The target is a glutaredoxin domain-containing protein from Methanothrix.

Target sequence: MMERRALPGQILREDKMRKNILYAKRDCENGKRLARLLERAKLKFEKRDLESNEAISQLKSLGICSITSPVLLMDDNPIRFLDSSCFRTIGDKDLLAMIR

Starting binder sequence: GPLTPEEYAAEHAERLRKAYKEKGIKIRIRNKIFPDENGIVMVRPMVSLAPGSKKVKDLKEMEKIYREAFEAFRKKFPESSKHIPPEPNVSLN

Computed backbone of the complex, before any changes:
């Protein structure tokens, strides 16, 4: 069942119940970078091992088929995500803007 | 002021669902967040048919509904719409 979001502006950041899941391979530099940014933004998150079959299956079931480390899933309504393609050209300030 | 990425992504998604629902089509949306060439945050909706939707044989029908809904969104939120690529990302799976 799809969950619908109320009108924009009704969710306060400190009151968010959003689940964040960081999928990364062990020792992935960009995965560690995202983890530090999430911590700096005071966003709670769960880490999942991108080497696991469960993690890969979950991403594919969400239609995220180009799976390279890392992938950040932000369980909004609708789900937001970013993947490894973000890290070719951008700095931490732009990444912070994306994960807020 | 302009909507945040979370806000305009949700607002546009709700308008998409409504537009497709008017045609009897249920959709699933996932929003890919990415930077453009200048590092500006962008949101690309990825739209597919949801379980329980009527069958749609022609991707062009899905794309037409998407374009019409996007144009309505652009008129209402012209500043926010610059952060959503106008090209549909739609599939029938």
């Amino acid at each position: 069942m799809m969950e619908r979001r109320a009108l924009p502006g009704q969710i306060l950041r400190e009151d968010k119940m959003r689940k964040n899941i960081l999928y990364a391979k062990r020792d992935c530099e960009n995965g560690k970078r995202l983890a530090r940014l999430l911590e700096r933004a005071k966003l709670k998150f769960e880490k999942r091992d991108l080497e696991s079959n469960e993690a890969i299956s979950q991403l594919k079931s969400l239609g995220i088929c180009s799976i390279t480390s890392p992938v950040l899933l932000m369980d909004d309504n609708p789900i937001r995500f970013l993947d490894s393609s973000c890290f070719r050209t951008i700095g931490d300030k732009d990444l912070l803007a994306m994960i807020r | 002021g302009p909507l945040t990425p979370e806000e305009y992504a949700a607002e546009h998604a709700e308008r998409l669902r409504k537009a497709y629902k008017e045609k009897g089509i249920k959709i699933r949306i996932r929003n890919k967040i990415f930077p453009d060439e200048n590092g500006i945050v962008m949101v690309r909706p990825m739209v597919s048919l949801a379980p329980g939707s009527k069958k749609v044989k022609d991707l062009k029908e899905m794309e037409k509904i998407y374009r019409e809904a996007f144009e309505a969104f652009r008129k209402k939120f012209p500043e926010s719409s610059k952060h959503i690529p106008p090209e549909p990302n739609v599939s029938l799976n």

All structures and effects described here come from computed models and their interface scores, not from experiments.

The first mutant of the binder is N31→L + F34→Y + G39→F. In strand 1, N31 pairs its backbone with target I79 and F81 and lies against R80, while F34 grazes target C86 and M98. G39, in strand 2, just reaches target I90 and D94. By the score, this mutant is far inferior to the starting design, our initial reference. It cannot be placed reliably on the target. Added bulk may disturb the strands, but no single change can be blamed.

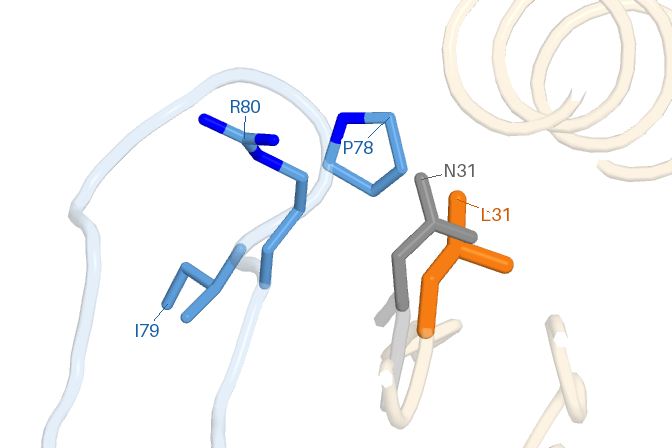
Binder N31→L beside target P78, I79 and R80, with the old side chain gray, the new one orange and target residues blue. Only one of the repeated predictions is pictured each time, with dashes for its possible hydrogen bonds; the description keeps to bonds found in a majority of the models.

K32→H replaces a strand 1 lysine that rests on target F81 and forms a salt bridge with D83. The mutant is superior by the score and becomes the reference. Histidine keeps the F81 contact and hydrogen-bonds to D83. Its compact ring probably suits the aromatic neighbor while still giving the carboxylate a partner.

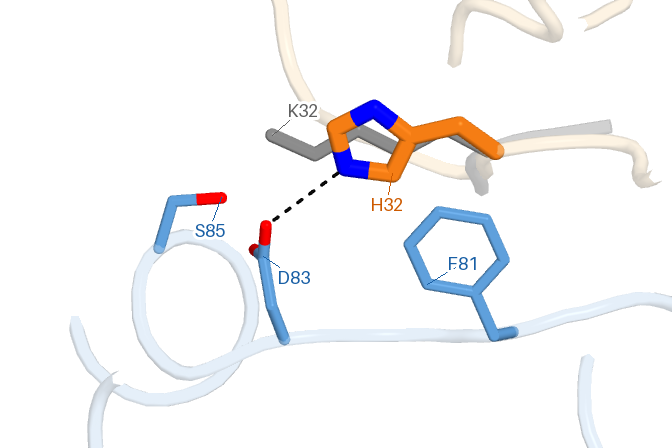
Binder K32→H with target F81, D83 and S85.

Next comes A13→F + R30→S + V41→E. A13, in helix 1, touches target P78, and V41, in strand 2, touches target M98. R30, in strand 1, hydrogen-bonds to the target's L62 backbone and lies along L62, I79 and F81. The result is far inferior. The binder shifts, F13 finds no stable contact, and E41 only brushes M98. S30 keeps the hydrogen bond but packs against F81 alone. Lost nonpolar contact plausibly outweighs a hydrogen bond gained between binder R28 and the target's S61 backbone.

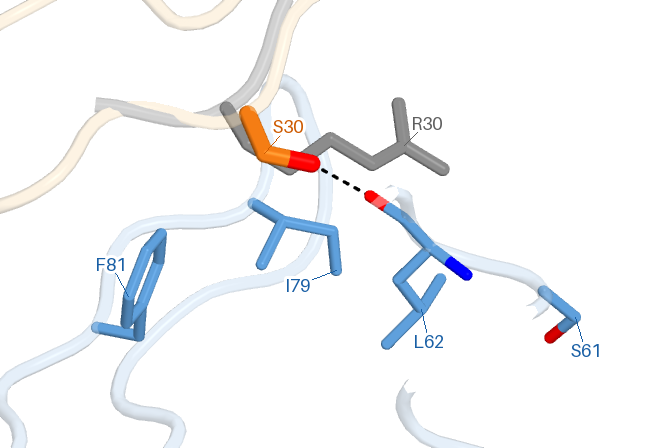
Binder R30→S with target S61, L62, I79 and F81.

N31→M alters only the residue paired with target I79 and F81 and resting on R80. By the score it is inferior by a wide margin. Methionine preserves those interactions and also reaches target P78, so the contacts leave the loss unexplained.

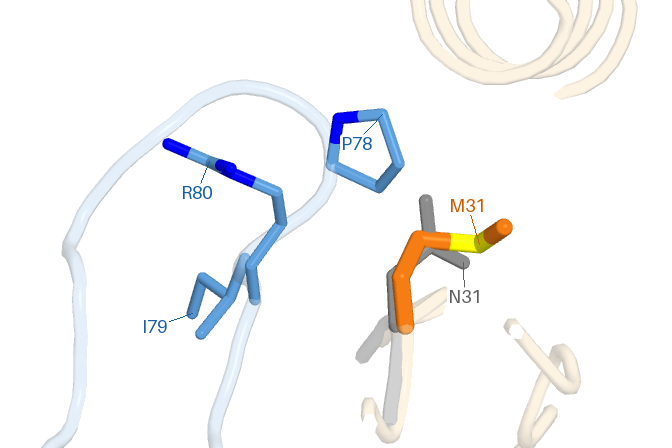
Binder N31→M near target P78, I79 and R80.

I29→R + R30→P changes neighbors in strand 1, where I29 sits against target P78 and R30 holds the target's L62 backbone. This pair scores as far inferior, and the model finds no trustworthy binding arrangement. Proline lacks an amide hydrogen and may distort the strand, while arginine brings charge to a nonpolar contact. Either could be responsible.

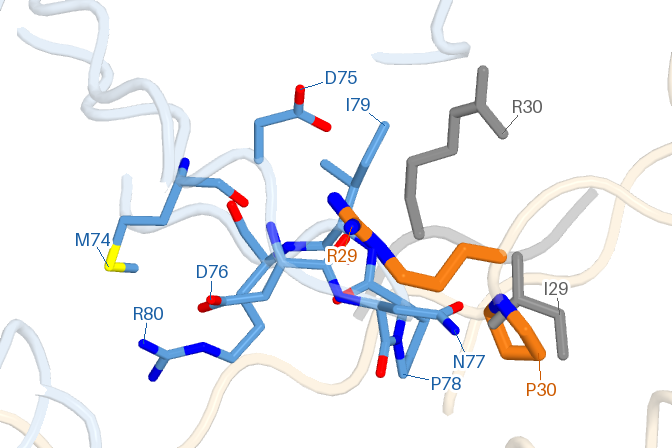
Binder I29→R + R30→P, overlaid on the reference pose, with target M74 through R80.

In R17→I + I29→A + F34→G, the helix 1 arginine being replaced hydrogen-bonds to target N77, I29 meets target P78, and F34 skims target S85 and C86. The score puts the mutant far below the reference. I17 has no lasting partner, A29 hardly reaches P78, and G34 only grazes C86. Losing the hydrogen bond and the packing together probably matters, and glycine may also loosen the strand.

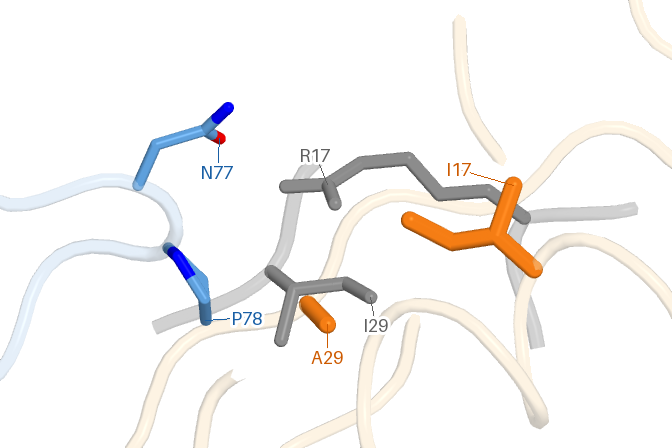
Binder R17→I + I29→A beside target N77 and P78.

H32→R + P35→L replaces the histidine on target F81 and D83, along with a strand 1 proline nestled against target S85, C86 and I90. It proves greatly inferior by the score. R32 looks well accommodated, retaining F81, forming a salt bridge with D83 and hydrogen-bonding to S85, whereas L35 keeps only I90. That points toward the lost proline, although the changes are not separated.

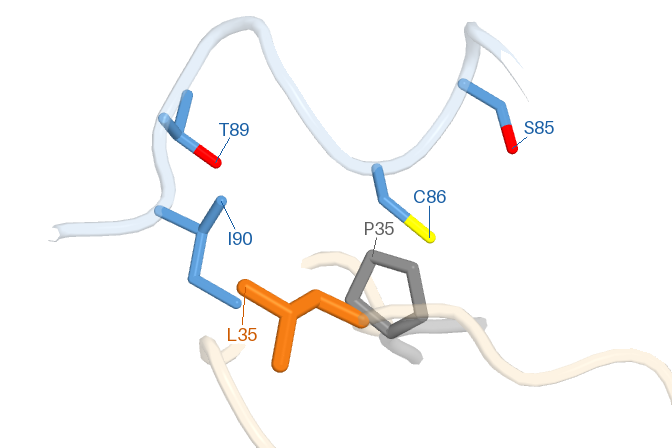
Binder P35→L with target S85, C86, T89 and I90.

H32→A + P35→M revisits the same positions, again replacing the ring on target F81 and the proline against target S85, C86 and I90. The mutant is far inferior, with no dependable placement on the target. Alanine cannot offer target D83 a side-chain hydrogen bond, and flexible methionine may be a poor substitute for a rigid ring.

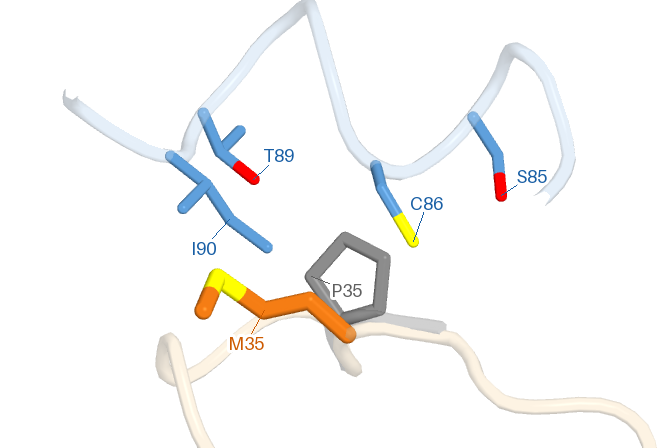
Binder P35→M with target S85, C86, T89 and I90.

E6→Q + N31→Q combines changes in helix 1 and strand 1. In the reference, E6 lightly touches target R80, A97 and M98, and N31 pairs with target I79 and F81. The score rates this mutant superior, so both changes carry forward. Q6 hydrogen-bonds to the backbones of target A97 and R100 and leans on R100. Q31 keeps the pairing and packs against target P78 as well as R80. Elsewhere, binder P5 gains target M98 and binder V41 gains target I90. A neutral amide, able to donate hydrogen bonds, may help the helix settle against the target's C-terminal end.

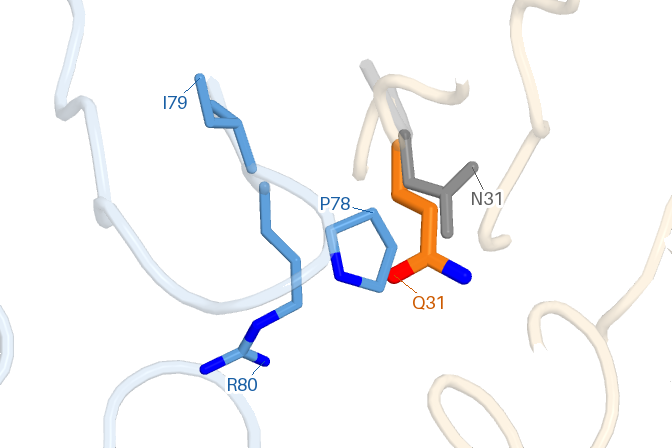
Binder N31→Q near target P78, I79 and R80.

Q6→E + F34→W restores the acid where glutamine bonds to target A97 and R100, and enlarges a ring that skims target S85, C86 and I90. Against the new reference it is far inferior by the score. E6 loses those bonds, and W34 makes only glancing contact. The binder shifts, gaining contacts such as I33 with target M74, but pulling its P5 off target M98 and its V41 off target I90. Glutamate's inability to donate to backbone carbonyls is a likely factor, though tryptophan may contribute.

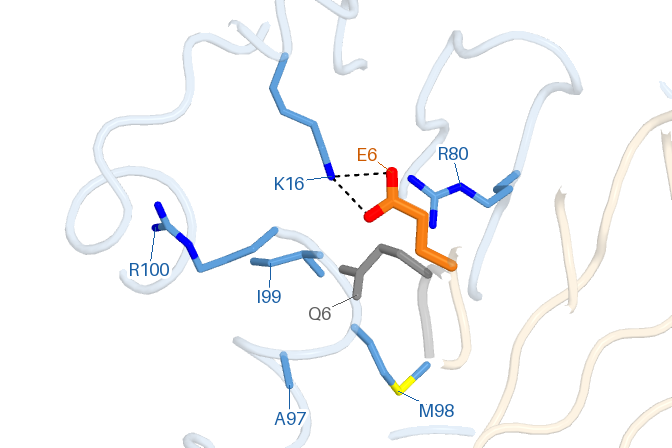
Binder Q6→E with target K16, R80 and A97 through R100.

R30→K + I33→K places lysines in strand 1. R30 holds target L62, while I33 pairs with the target's F81 backbone and sits among R80, L82 and M98. The score finds the mutant much inferior, and no convincing complex emerges. Burying a charge beside L82 and M98 is the likelier problem, but the lost arginine could also count.

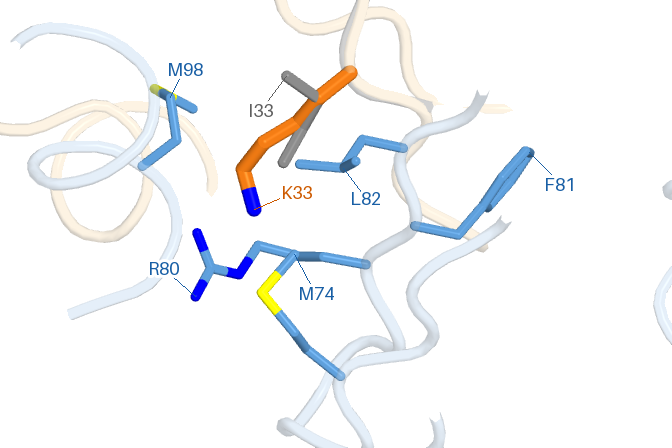
Binder I33→K, overlaid on the reference pose, with target M74, R80, F81, L82 and M98.

In H12→F + Q31→M + R44→G, only Q31 has steady target contacts, spanning P78 to F81. H12 lies in helix 1 and R44 in strand 2. This combination is superior by the score and takes over as the reference. M31 makes the same contacts as glutamine, and F12 and G44 stay off the interface. Binder Q6 trades its hydrogen bonds for packing against target R80. Binder R28 and I33 gain packing on target L62 and F81, respectively, while binder I29 leaves target P78. Since methionine alone did poorly in place of N31, its value may depend on context, or the other changes may supply the gain indirectly.

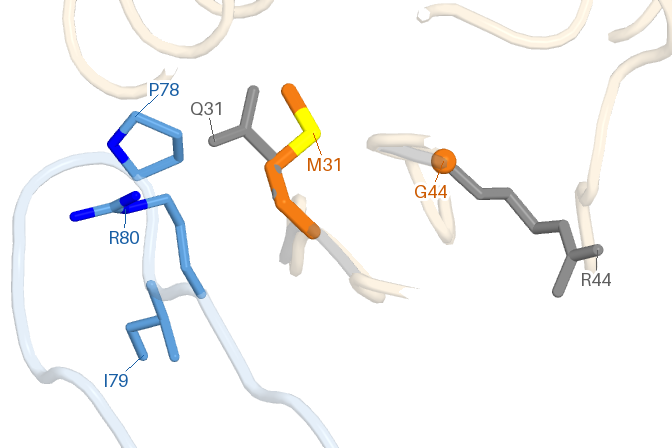
Binder Q31→M + R44→G with target P78, I79 and R80.

P5→I + I33→L changes residues that both touch target M98, P5 from helix 1 and I33 while also meeting target F81 and L82. The mutant comes out inferior by the score. Both replacements still reach M98, and L33 keeps the backbone pairing, but it no longer packs against F81 or L82. Isoleucine's β-branched shape may fit this strand position better.

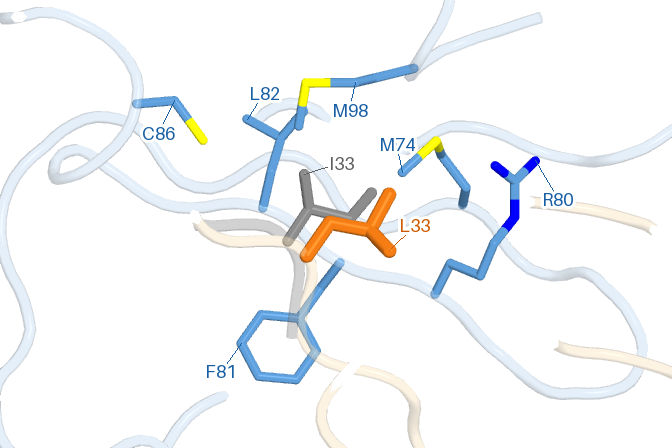
Binder I33→L among target M74, R80, F81, L82, C86 and M98.

F34→L + M46→F replaces the ring that grazes target S85, C86 and I90, and a strand 2 methionine lying on target F81. By the score, the pair is far inferior. L34 remains marginal, and F46 has no consistent target contact. Methionine's flexibility may let it reach F81 where a rigid ring cannot, though F34 could also support the binder's fold.

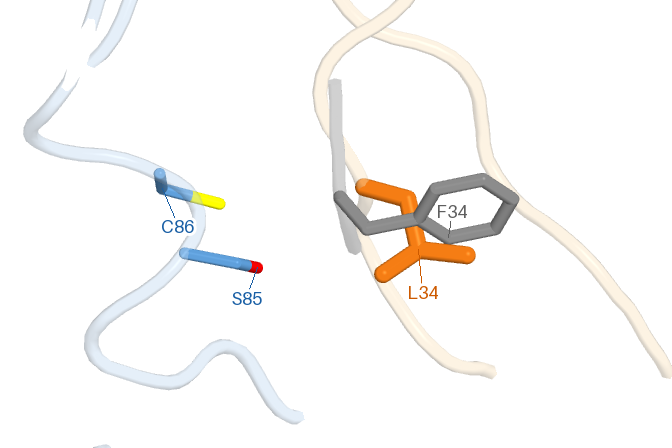
Binder F34→L beside target S85 and C86.

M31→L puts a branched side chain where methionine lies against target P78 and R80. It is inferior by the score. Leucine retains those contacts and the backbone pairing, but other binder residues adjust: Q6 leaves target R80 to hydrogen-bond with target A97, I29 regains target P78, and R28 loses target L62. The cost may lie in how the whole binder sits, since the local contacts do not account for it.

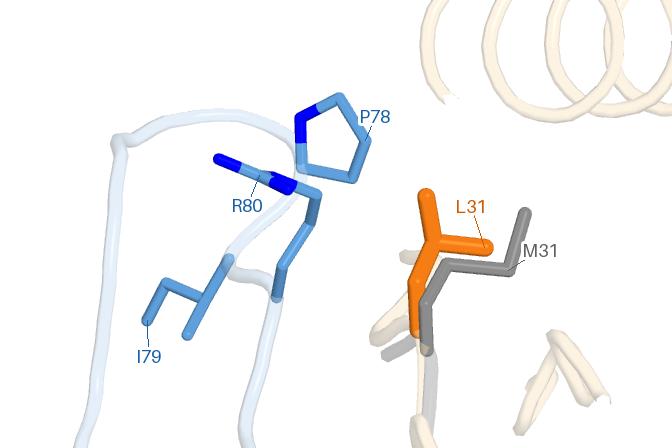
Binder M31→L near target P78, I79 and R80.

P5→A trims the helix 1 proline that rests on target M98. The score marks this single change as far inferior. A5 makes no steady contact, the binder moves, and its R28 loses target L62. The proline probably helps seat the helix, through packing, backbone rigidity or both.

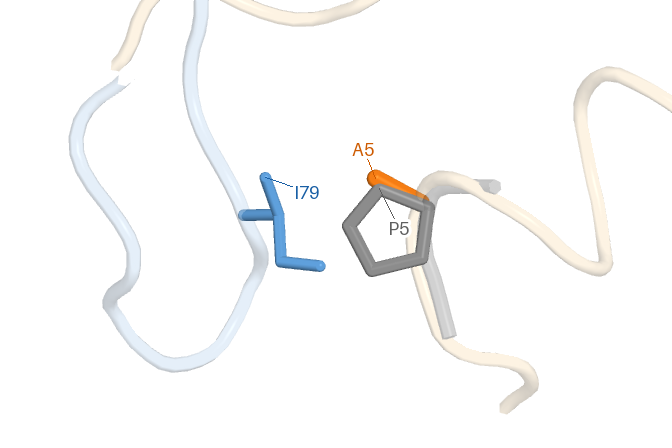
Binder P5→A with target I79, the reference binder overlaid on the new pose.

The best design overall is the reference established by H12→F + Q31→M + R44→G. Relative to the start it carries E6→Q + H12→F + N31→M + K32→H + R44→G, is far superior by the score, and has a confidently predicted interface.

Final binder sequence: GPLTPQEYAAEFAERLRKAYKEKGIKIRIRMHIFPDENGIVMVGPMVSLAPGSKKVKDLKEMEKIYREAFEAFRKKFPESSKHIPPEPNVSLN

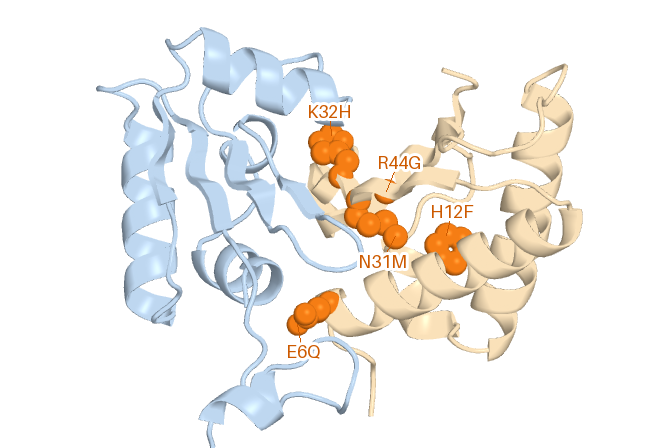
The final complex, with the target pale blue, the binder pale orange and side chains that differ from the start as orange spheres.

For this target, the predictions favor a binder strand whose positions 31 and 33 pair with the backbone of target I79 and F81. Along that strand they favor arginines at 28 and 30 for the target's S61 and L62 backbone, histidine at 32 for target F81 and D83, isoleucine at 33 for target F81, L82 and M98, and proline at 35 for target S85, C86 and I90. Position 31 appears to depend on context: unbranched glutamine and methionine both occur in improved designs, but neither is shown to beat asparagine on its own.

Around the strand, the preferred binder has P5 and a nonpolar V41 on target M98, a neutral Q6, a small A13 on target P78, R17 donating a hydrogen bond to target N77, and a flexible M46 on target F81. Single changes support H32, P5 and methionine over leucine at 31, while the other preferences rest on combined changes or modelled contacts. With that caution, the predictions argue against charge at binder positions 29, 33 and 41, an acid at 6, proline at 30, aromatic bulk at 13 or 46, and giving up the prolines at 5 and 35.